The target is an unannotated protein from an Actinomycetes bacterium.

Target sequence: MRRSVRAGLVAVSMSTVVIAGCGGSSGSDSGSTDGATPPDVVAKGDDALKFDQARYAATAGSVEIELVNSGSQPHSLLIEKVSGFKKLSVSGKGDIDRGTATLEPGTYTIYCDVVGHRGAGMEAKLIIS

Starting antibody Fv, with VH and VL each numbered sequentially: VH: QVQLVQSGAEVKKPGSSVKVSCKASGYTFTDYFINWVRQAPGQGLEWMGEILPKFGATYYNEKFKAKATITADKSTSTAYMELSSLRSEDTAVYYCARDLDIKVGALAYWGQGTTVTVSS VL: DIQMTQSPSSLSASVGDRVTITCRASQDISNRLNWYQQKPGKAPKLLIYYADKLESGVPSRFSGSGSGTDFTFTISSLQPEDIATYFCQQMSYITLTFGGGTKVEIK

Nothing here was tested at the bench: all structures and effects on binding are model predictions.

## Candidate 1

The replacement is VH p.Ile102Tyr, in CDR-H3. Ile102 packs against target Ile127, and its backbone hydrogen-bonds to target Arg55. Predicted affinity is much lower, so the starting design remains the parent sequence. The variant cannot be placed reliably on the target; an aromatic ring may be too bulky for this spot.

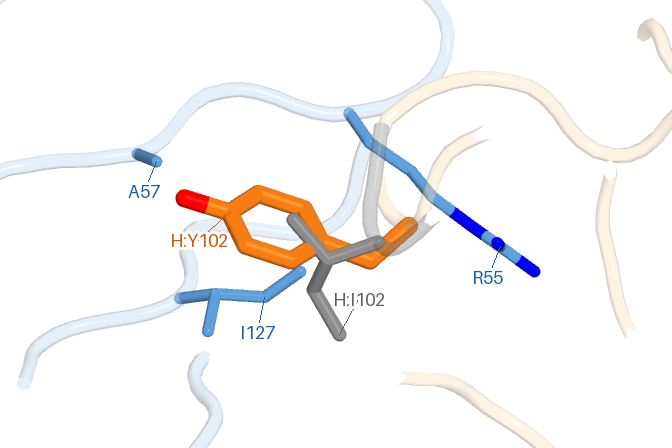
VH p.Ile102Tyr near target Arg55, Ala57 and Ile127, with the old side chain gray, the new one orange and target residues blue. Each close-up shows one of several predicted models, with close polar atoms joined by dashes; a bond that most other predictions lack is treated as absent in the text.

## Candidate 2

VH p.Asp101Tyr changes a CDR-H3 residue that only grazes target Arg55. The predicted effect is strongly negative, and the parent sequence stays. No dependable binding mode emerges. So faint a contact hardly explains the loss, though Asp101 may support the loop's shape or complement the nearby positive charge.

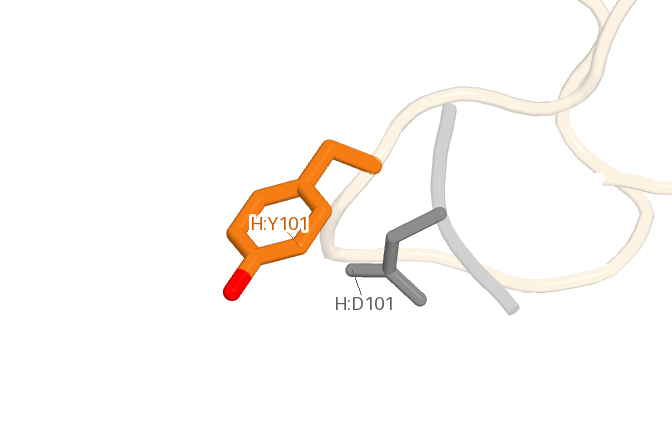
VH p.Asp101Tyr laid onto the parent pose, with no target residue close enough to draw.

## Candidate 3

VH p.Ile102Trp returns to the isoleucine that contacts target Arg55 and Ile127. It is expected to hurt and is dropped. Again the pose is uncertain. Both aromatics fare worse than isoleucine, suggesting a preference for a compact aliphatic side chain.

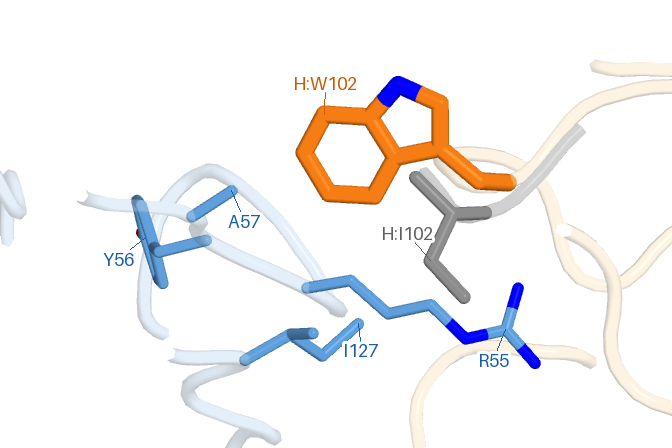
VH p.Ile102Trp beside target Arg55, Tyr56, Ala57 and Ile127.

## Candidate 4

In CDR-L1, VL p.Arg32Glu reverses a charge. Arg32 hydrogen-bonds to the backbone of target Phe51 and Asp52 and rests against Gln53. The replacement is predicted to strengthen binding greatly, and this becomes the parent sequence.

Glu32 only brushes target Asp52 and Gln53. VH Asp101 gains a backbone hydrogen bond to target Arg55, while VL Tyr93 loses its hydrogen bond and packing with target Ala120. These contacts do not readily explain the gain. A negative charge may be more welcome near target Lys50, or the Fv may settle better without the arginine.

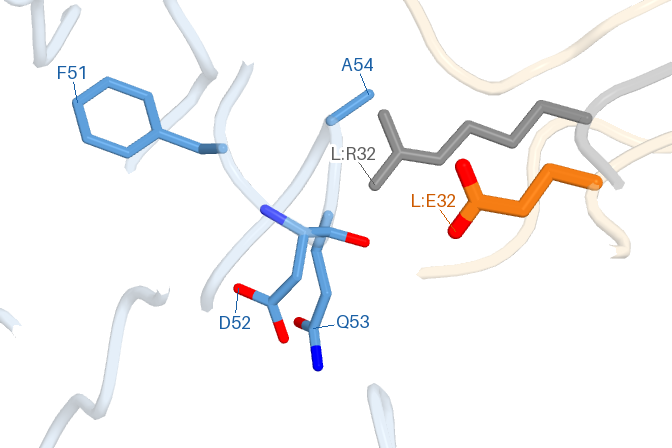
VL p.Arg32Glu with target Phe51, Asp52, Gln53 and Ala54.

## Candidate 5

VH p.Tyr59Ile replaces a CDR-H2 ring that lies against target Thr107 and Lys125. It is predicted to destabilize the complex severely and is not kept. The model finds no convincing pose. Isoleucine probably cannot supply tyrosine's reach, flat face or hydroxyl.

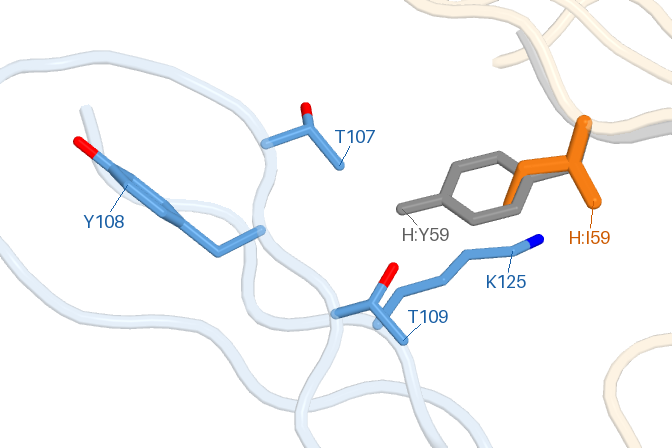
VH p.Tyr59Ile laid onto the parent pose, near target Thr107, Tyr108, Thr109 and Lys125.

## Candidate 6

VH p.Lys54Asp is paired with VL p.Glu32Arg. Lys54, in CDR-H2, just reaches target Ser129, and Glu32 skims target Asp52 and Gln53. Predicted affinity is far lower, and neither is retained. The pose is unreliable. Undoing candidate 4 could account for the loss, leaving the effect of Asp54 unknown.

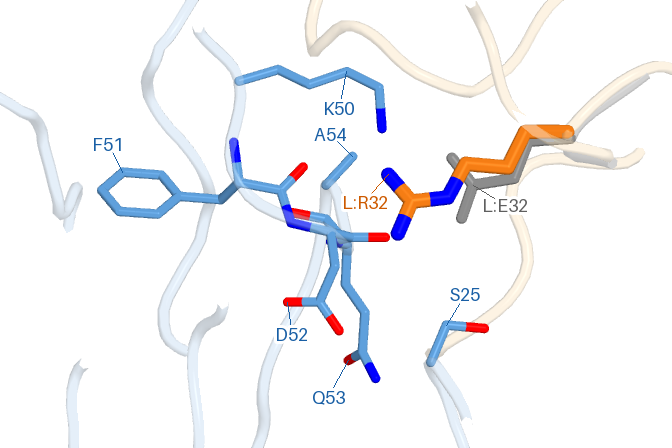
VL p.Glu32Arg laid onto the parent pose, near target Lys50, Phe51, Asp52, Gln53 and Ala54.

## Candidate 7

VL p.Tyr93Arg alters CDR-L3, where Tyr93 packs against target Lys50 and Gly121. The predicted effect is positive, making this the parent sequence. Arg93 keeps both contacts. In CDR-L1, VL Asp28 now meets target Ala48 and VL Ser30 hydrogen-bonds to target Lys50. Charge attraction cannot explain arginine beside lysine; more likely, the long, flexible side chain preserves packing while letting CDR-L1 approach.

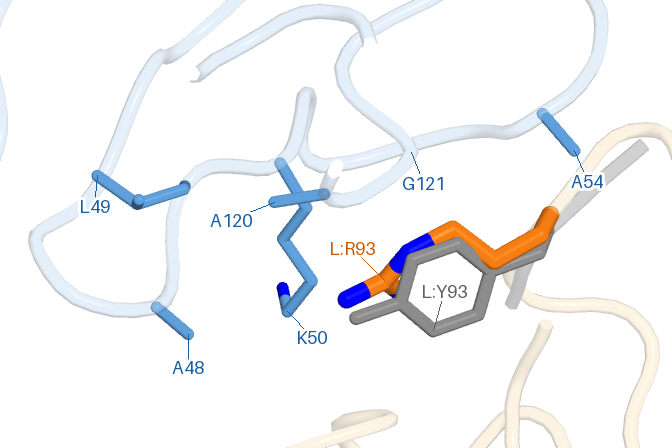
VL p.Tyr93Arg with target Ala48, Lys50, Ala120 and Gly121.

## Candidate 8

VH p.Tyr59Phe and VH p.Ile102Pro come together. Tyr59 lies on target Thr107 and Lys125, while Ile102 contacts target Arg55 and Ile127. The pair is expected to hurt badly, so the parent sequence stands.

Phe59 retains the packing. Pro102 keeps a backbone hydrogen bond to target Arg55, and VH Val104 adds another, but Pro102 no longer packs on target Ile127. The VL Asp28 and Ser30 contacts also vanish. Lost hydrophobic contact, a stiffened loop or the missing hydroxyl could each contribute.

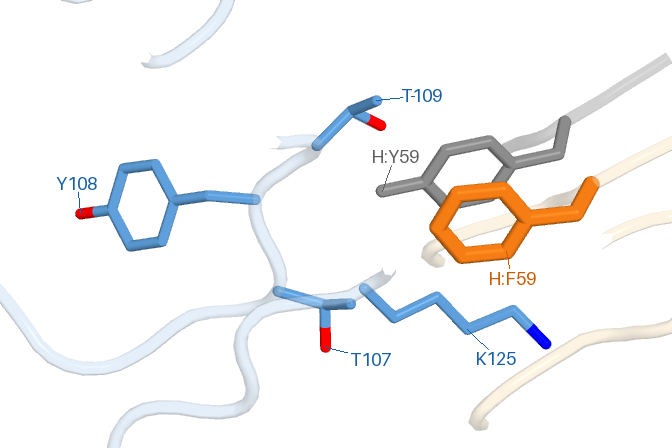
VH p.Tyr59Phe near target Thr107, Tyr108, Thr109 and Lys125.

## Candidate 9

VH p.Asp99Tyr changes the CDR-H3 aspartate that forms a salt bridge with target Arg55. This is predicted to weaken binding and is set aside. Tyr99 hydrogen-bonds to Arg55 and packs against it, but VH Phe33 loses target Arg55, VH Glu50 its salt bridge to target Lys125, and VH Tyr59 target Thr107. A neutral ring seems a poor substitute for the charge pair, and may displace its neighbours.

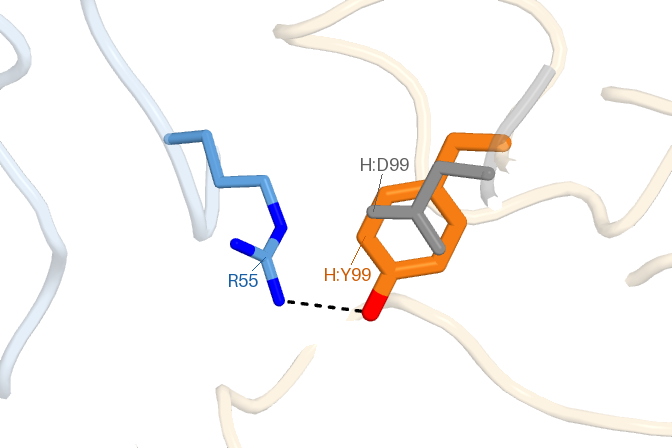
VH p.Asp99Tyr facing target Arg55.

## Candidate 10

This candidate combines VH p.Gly105Glu, in CDR-H3, with VL p.Glu32Tyr. Gly105 lightly touches target Arg55, as Glu32 does target Asp52, Gln53 and Ala54. The predicted effect is strongly negative; both are dropped.

Glu105 packs on target Arg55 and forms salt bridges with it and Lys125. Tyr32 packs on target Asp52 and Gln53 and hydrogen-bonds to their backbone. Meanwhile, VH Tyr59 leaves target Thr107 and VL Ser30 releases target Lys50. The added contacts may not repay the loss of glycine's flexibility or Glu32's charge, but the two effects cannot be separated.

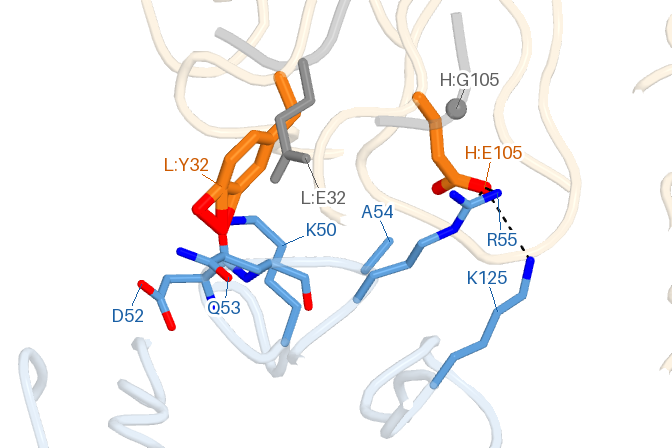
VL p.Glu32Tyr and VH p.Gly105Glu with target Lys50, Asp52, Gln53, Arg55 and Lys125.

## Candidate 11

VL p.Arg93Ser shortens the side chain lying against target Lys50 and Gly121. Predicted affinity falls sharply, and Arg93 stays. Ser93 makes only glancing contact with target Ala54, and VL Ser92 replaces VL Ser30 as the hydrogen-bond partner of target Lys50. Serine appears too short to fill the space.

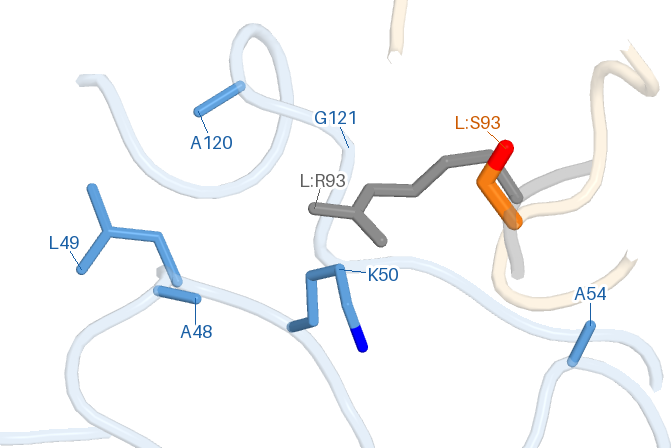
VL p.Arg93Ser near target Lys50, Ala54, Ala120 and Gly121.

## Candidate 12

VL p.Arg93His puts a small ring in place of the same contact with target Lys50 and Gly121. It is predicted to destabilize the complex, leaving the parent sequence unchanged. His93 packs only on Gly121. VL Gln27 gains a hydrogen bond to the backbone of target Ala48, but VL Ser30 loses target Lys50. Histidine's intermediate reach may explain why it fares better than serine yet worse than arginine.

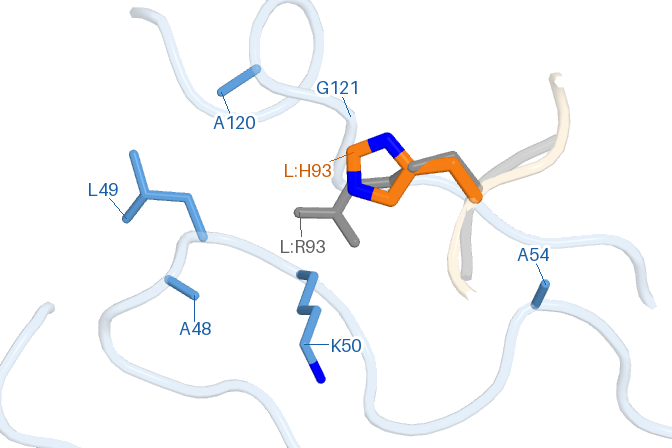
VL p.Arg93His near target Ala48, Lys50, Ala120 and Gly121.

## Candidate 13

VH p.Phe33Tyr, in CDR-H1, accompanies VH p.Ala57Asp, in CDR-H2. Phe33 packs against target Arg55 and Ile127, and Ala57 against target Thr107. Together they are predicted to stabilize the complex, and both enter the parent sequence. Tyr33 preserves the ring's contacts. Asp57 keeps the packing and adds a hydrogen bond to Thr107, which VH Tyr59 no longer packs against. That bond is a plausible source of the gain, though neither replacement is tested alone.

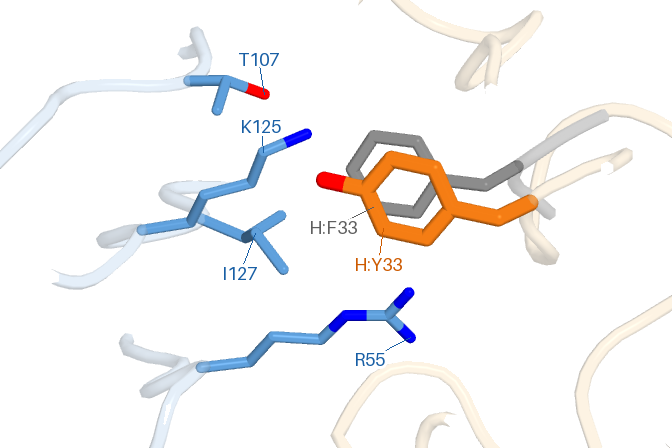
VH p.Phe33Tyr with target Arg55, Thr107, Lys125 and Ile127.

## Candidate 14

VL p.Glu32Arg is combined with VL p.Arg93Ser. Glu32 sits at the edge of target Asp52 and Gln53, while Arg93 packs on target Lys50 and Gly121. The pair is predicted to weaken binding greatly and is discarded. Arg32 hydrogen-bonds to the Asp52 backbone, and Ser93 scarcely reaches target Ala54. VL Asp28 and Ser30 lose their contacts, and VH Lys103 leaves target Tyr56. Both residues fared worse in earlier single comparisons, so both probably contribute.

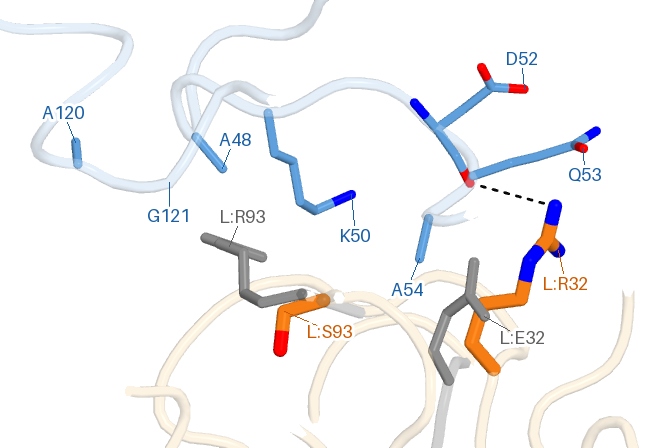
VL p.Arg93Ser and VL p.Glu32Arg with target Lys50, Asp52, Gln53, Ala54 and Gly121.

## Candidate 15

VL p.Met91Trp and VL p.Ile94Gly both fall in CDR-L3. Met91 grazes target Ala54, whereas Ile94 packs along target Glu123, Ala124 and Lys125. Predicted affinity is much lower, and the parent sequence is retained.

Trp91 packs on target Ala54 and Arg55, but Gly94 holds no lasting contact. VL Glu32 gains a salt bridge to target Lys50, packing on Gln53 and a hydrogen bond to the Ala54 backbone. VH Asp57 loses its packing on target Thr107, and VL Ser30 its bond to target Lys50. Either the gap left by Ile94 or crowding by tryptophan could outweigh the additions.

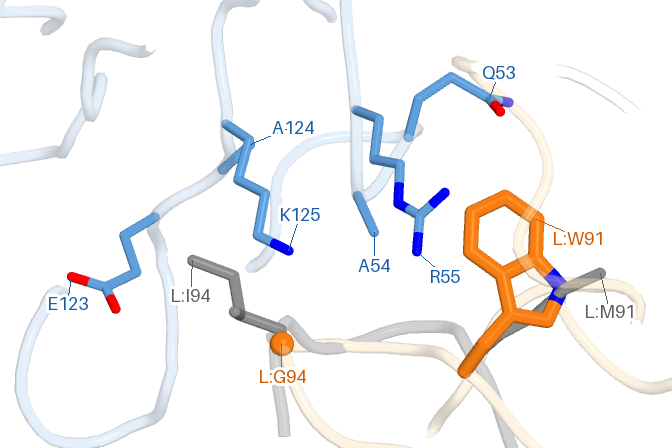
VL p.Ile94Gly and VL p.Met91Trp with target Ala54, Arg55, Glu123, Ala124 and Lys125.

## Candidate 16

VH p.Leu52Val is paired with VH p.Asp99Thr. Leu52, in CDR-H2, lightly touches target Thr107 and Ile127, and Asp99 forms a salt bridge with target Arg55. The combination is expected to hurt and is not carried forward. Val52 keeps the faint contacts, Thr99 makes no stable one, and VH Ile102 loses its backbone bond to Arg55. The missing charge is the likelier cause, in line with candidate 9, although Val52 may contribute.

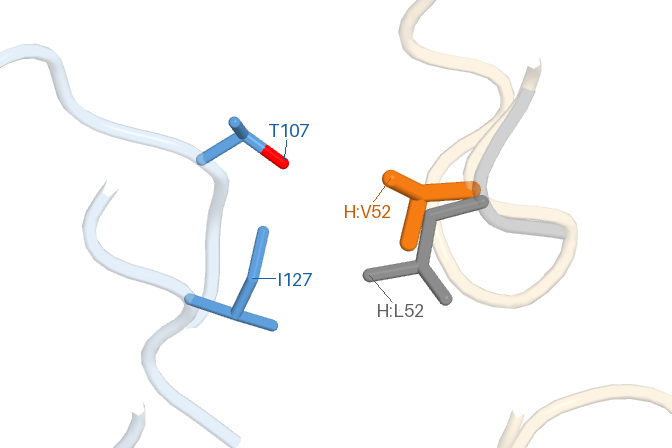
VH p.Leu52Val near target Thr107 and Ile127, with the old binder laid onto the new pose.

## What the predictions favor

Candidate 13 is the best overall, carrying VH p.Phe33Tyr and p.Ala57Asp with VL p.Arg32Glu and p.Tyr93Arg. Its predicted affinity is far higher than the starting design's, and its interface is modelled with confidence.

Final sequence: VH: QVQLVQSGAEVKKPGSSVKVSCKASGYTFTDYYINWVRQAPGQGLEWMGEILPKFGDTYYNEKFKAKATITADKSTSTAYMELSSLRSEDTAVYYCARDLDIKVGALAYWGQGTTVTVSS VL: DIQMTQSPSSLSASVGDRVTITCRASQDISNELNWYQQKPGKAPKLLIYYADKLESGVPSRFSGSGSGTDFTFTISSLQPEDIATYFCQQMSRITLTFGGGTKVEIK

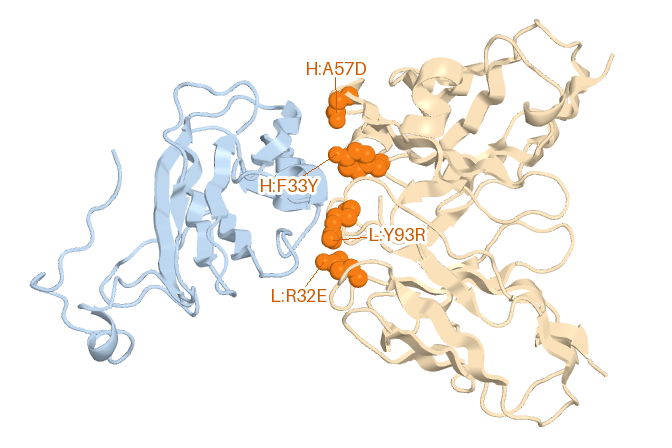
The final complex, with the target pale blue, the binder pale orange and side chains that differ from the start as orange spheres.

The predictions favor acidic partners for the target's basic strand residues: VH Asp99 pairs with Arg55, and VH Glu50, never varied, with Arg55 and Lys125. Beside them, an aromatic at VH 33 and a compact aliphatic at VH 102 cover target Ile127. In CDR-H2, Phe55 rests on target Pro105 and Gly106, Asp57 hydrogen-bonds to target Thr107, and Tyr59 packs on target Lys125 while hydrogen-bonding to Glu123.

In VL, the model prefers glutamate to arginine at 32, and a long side chain at 93, best of all arginine, spanning target Lys50 and Gly121. Ser30 hydrogen-bonds to target Lys50, and Ile94 supplies packing along target Glu123 to Lys125.

The predictions argue against aromatics at VH 101 or 102, a neutral residue at VH 99, isoleucine at VH 59 and short side chains at VL 93. They also caution against adding contacts at the expense of existing ones, since several candidates gain hydrogen bonds or salt bridges and still have lower predicted affinity.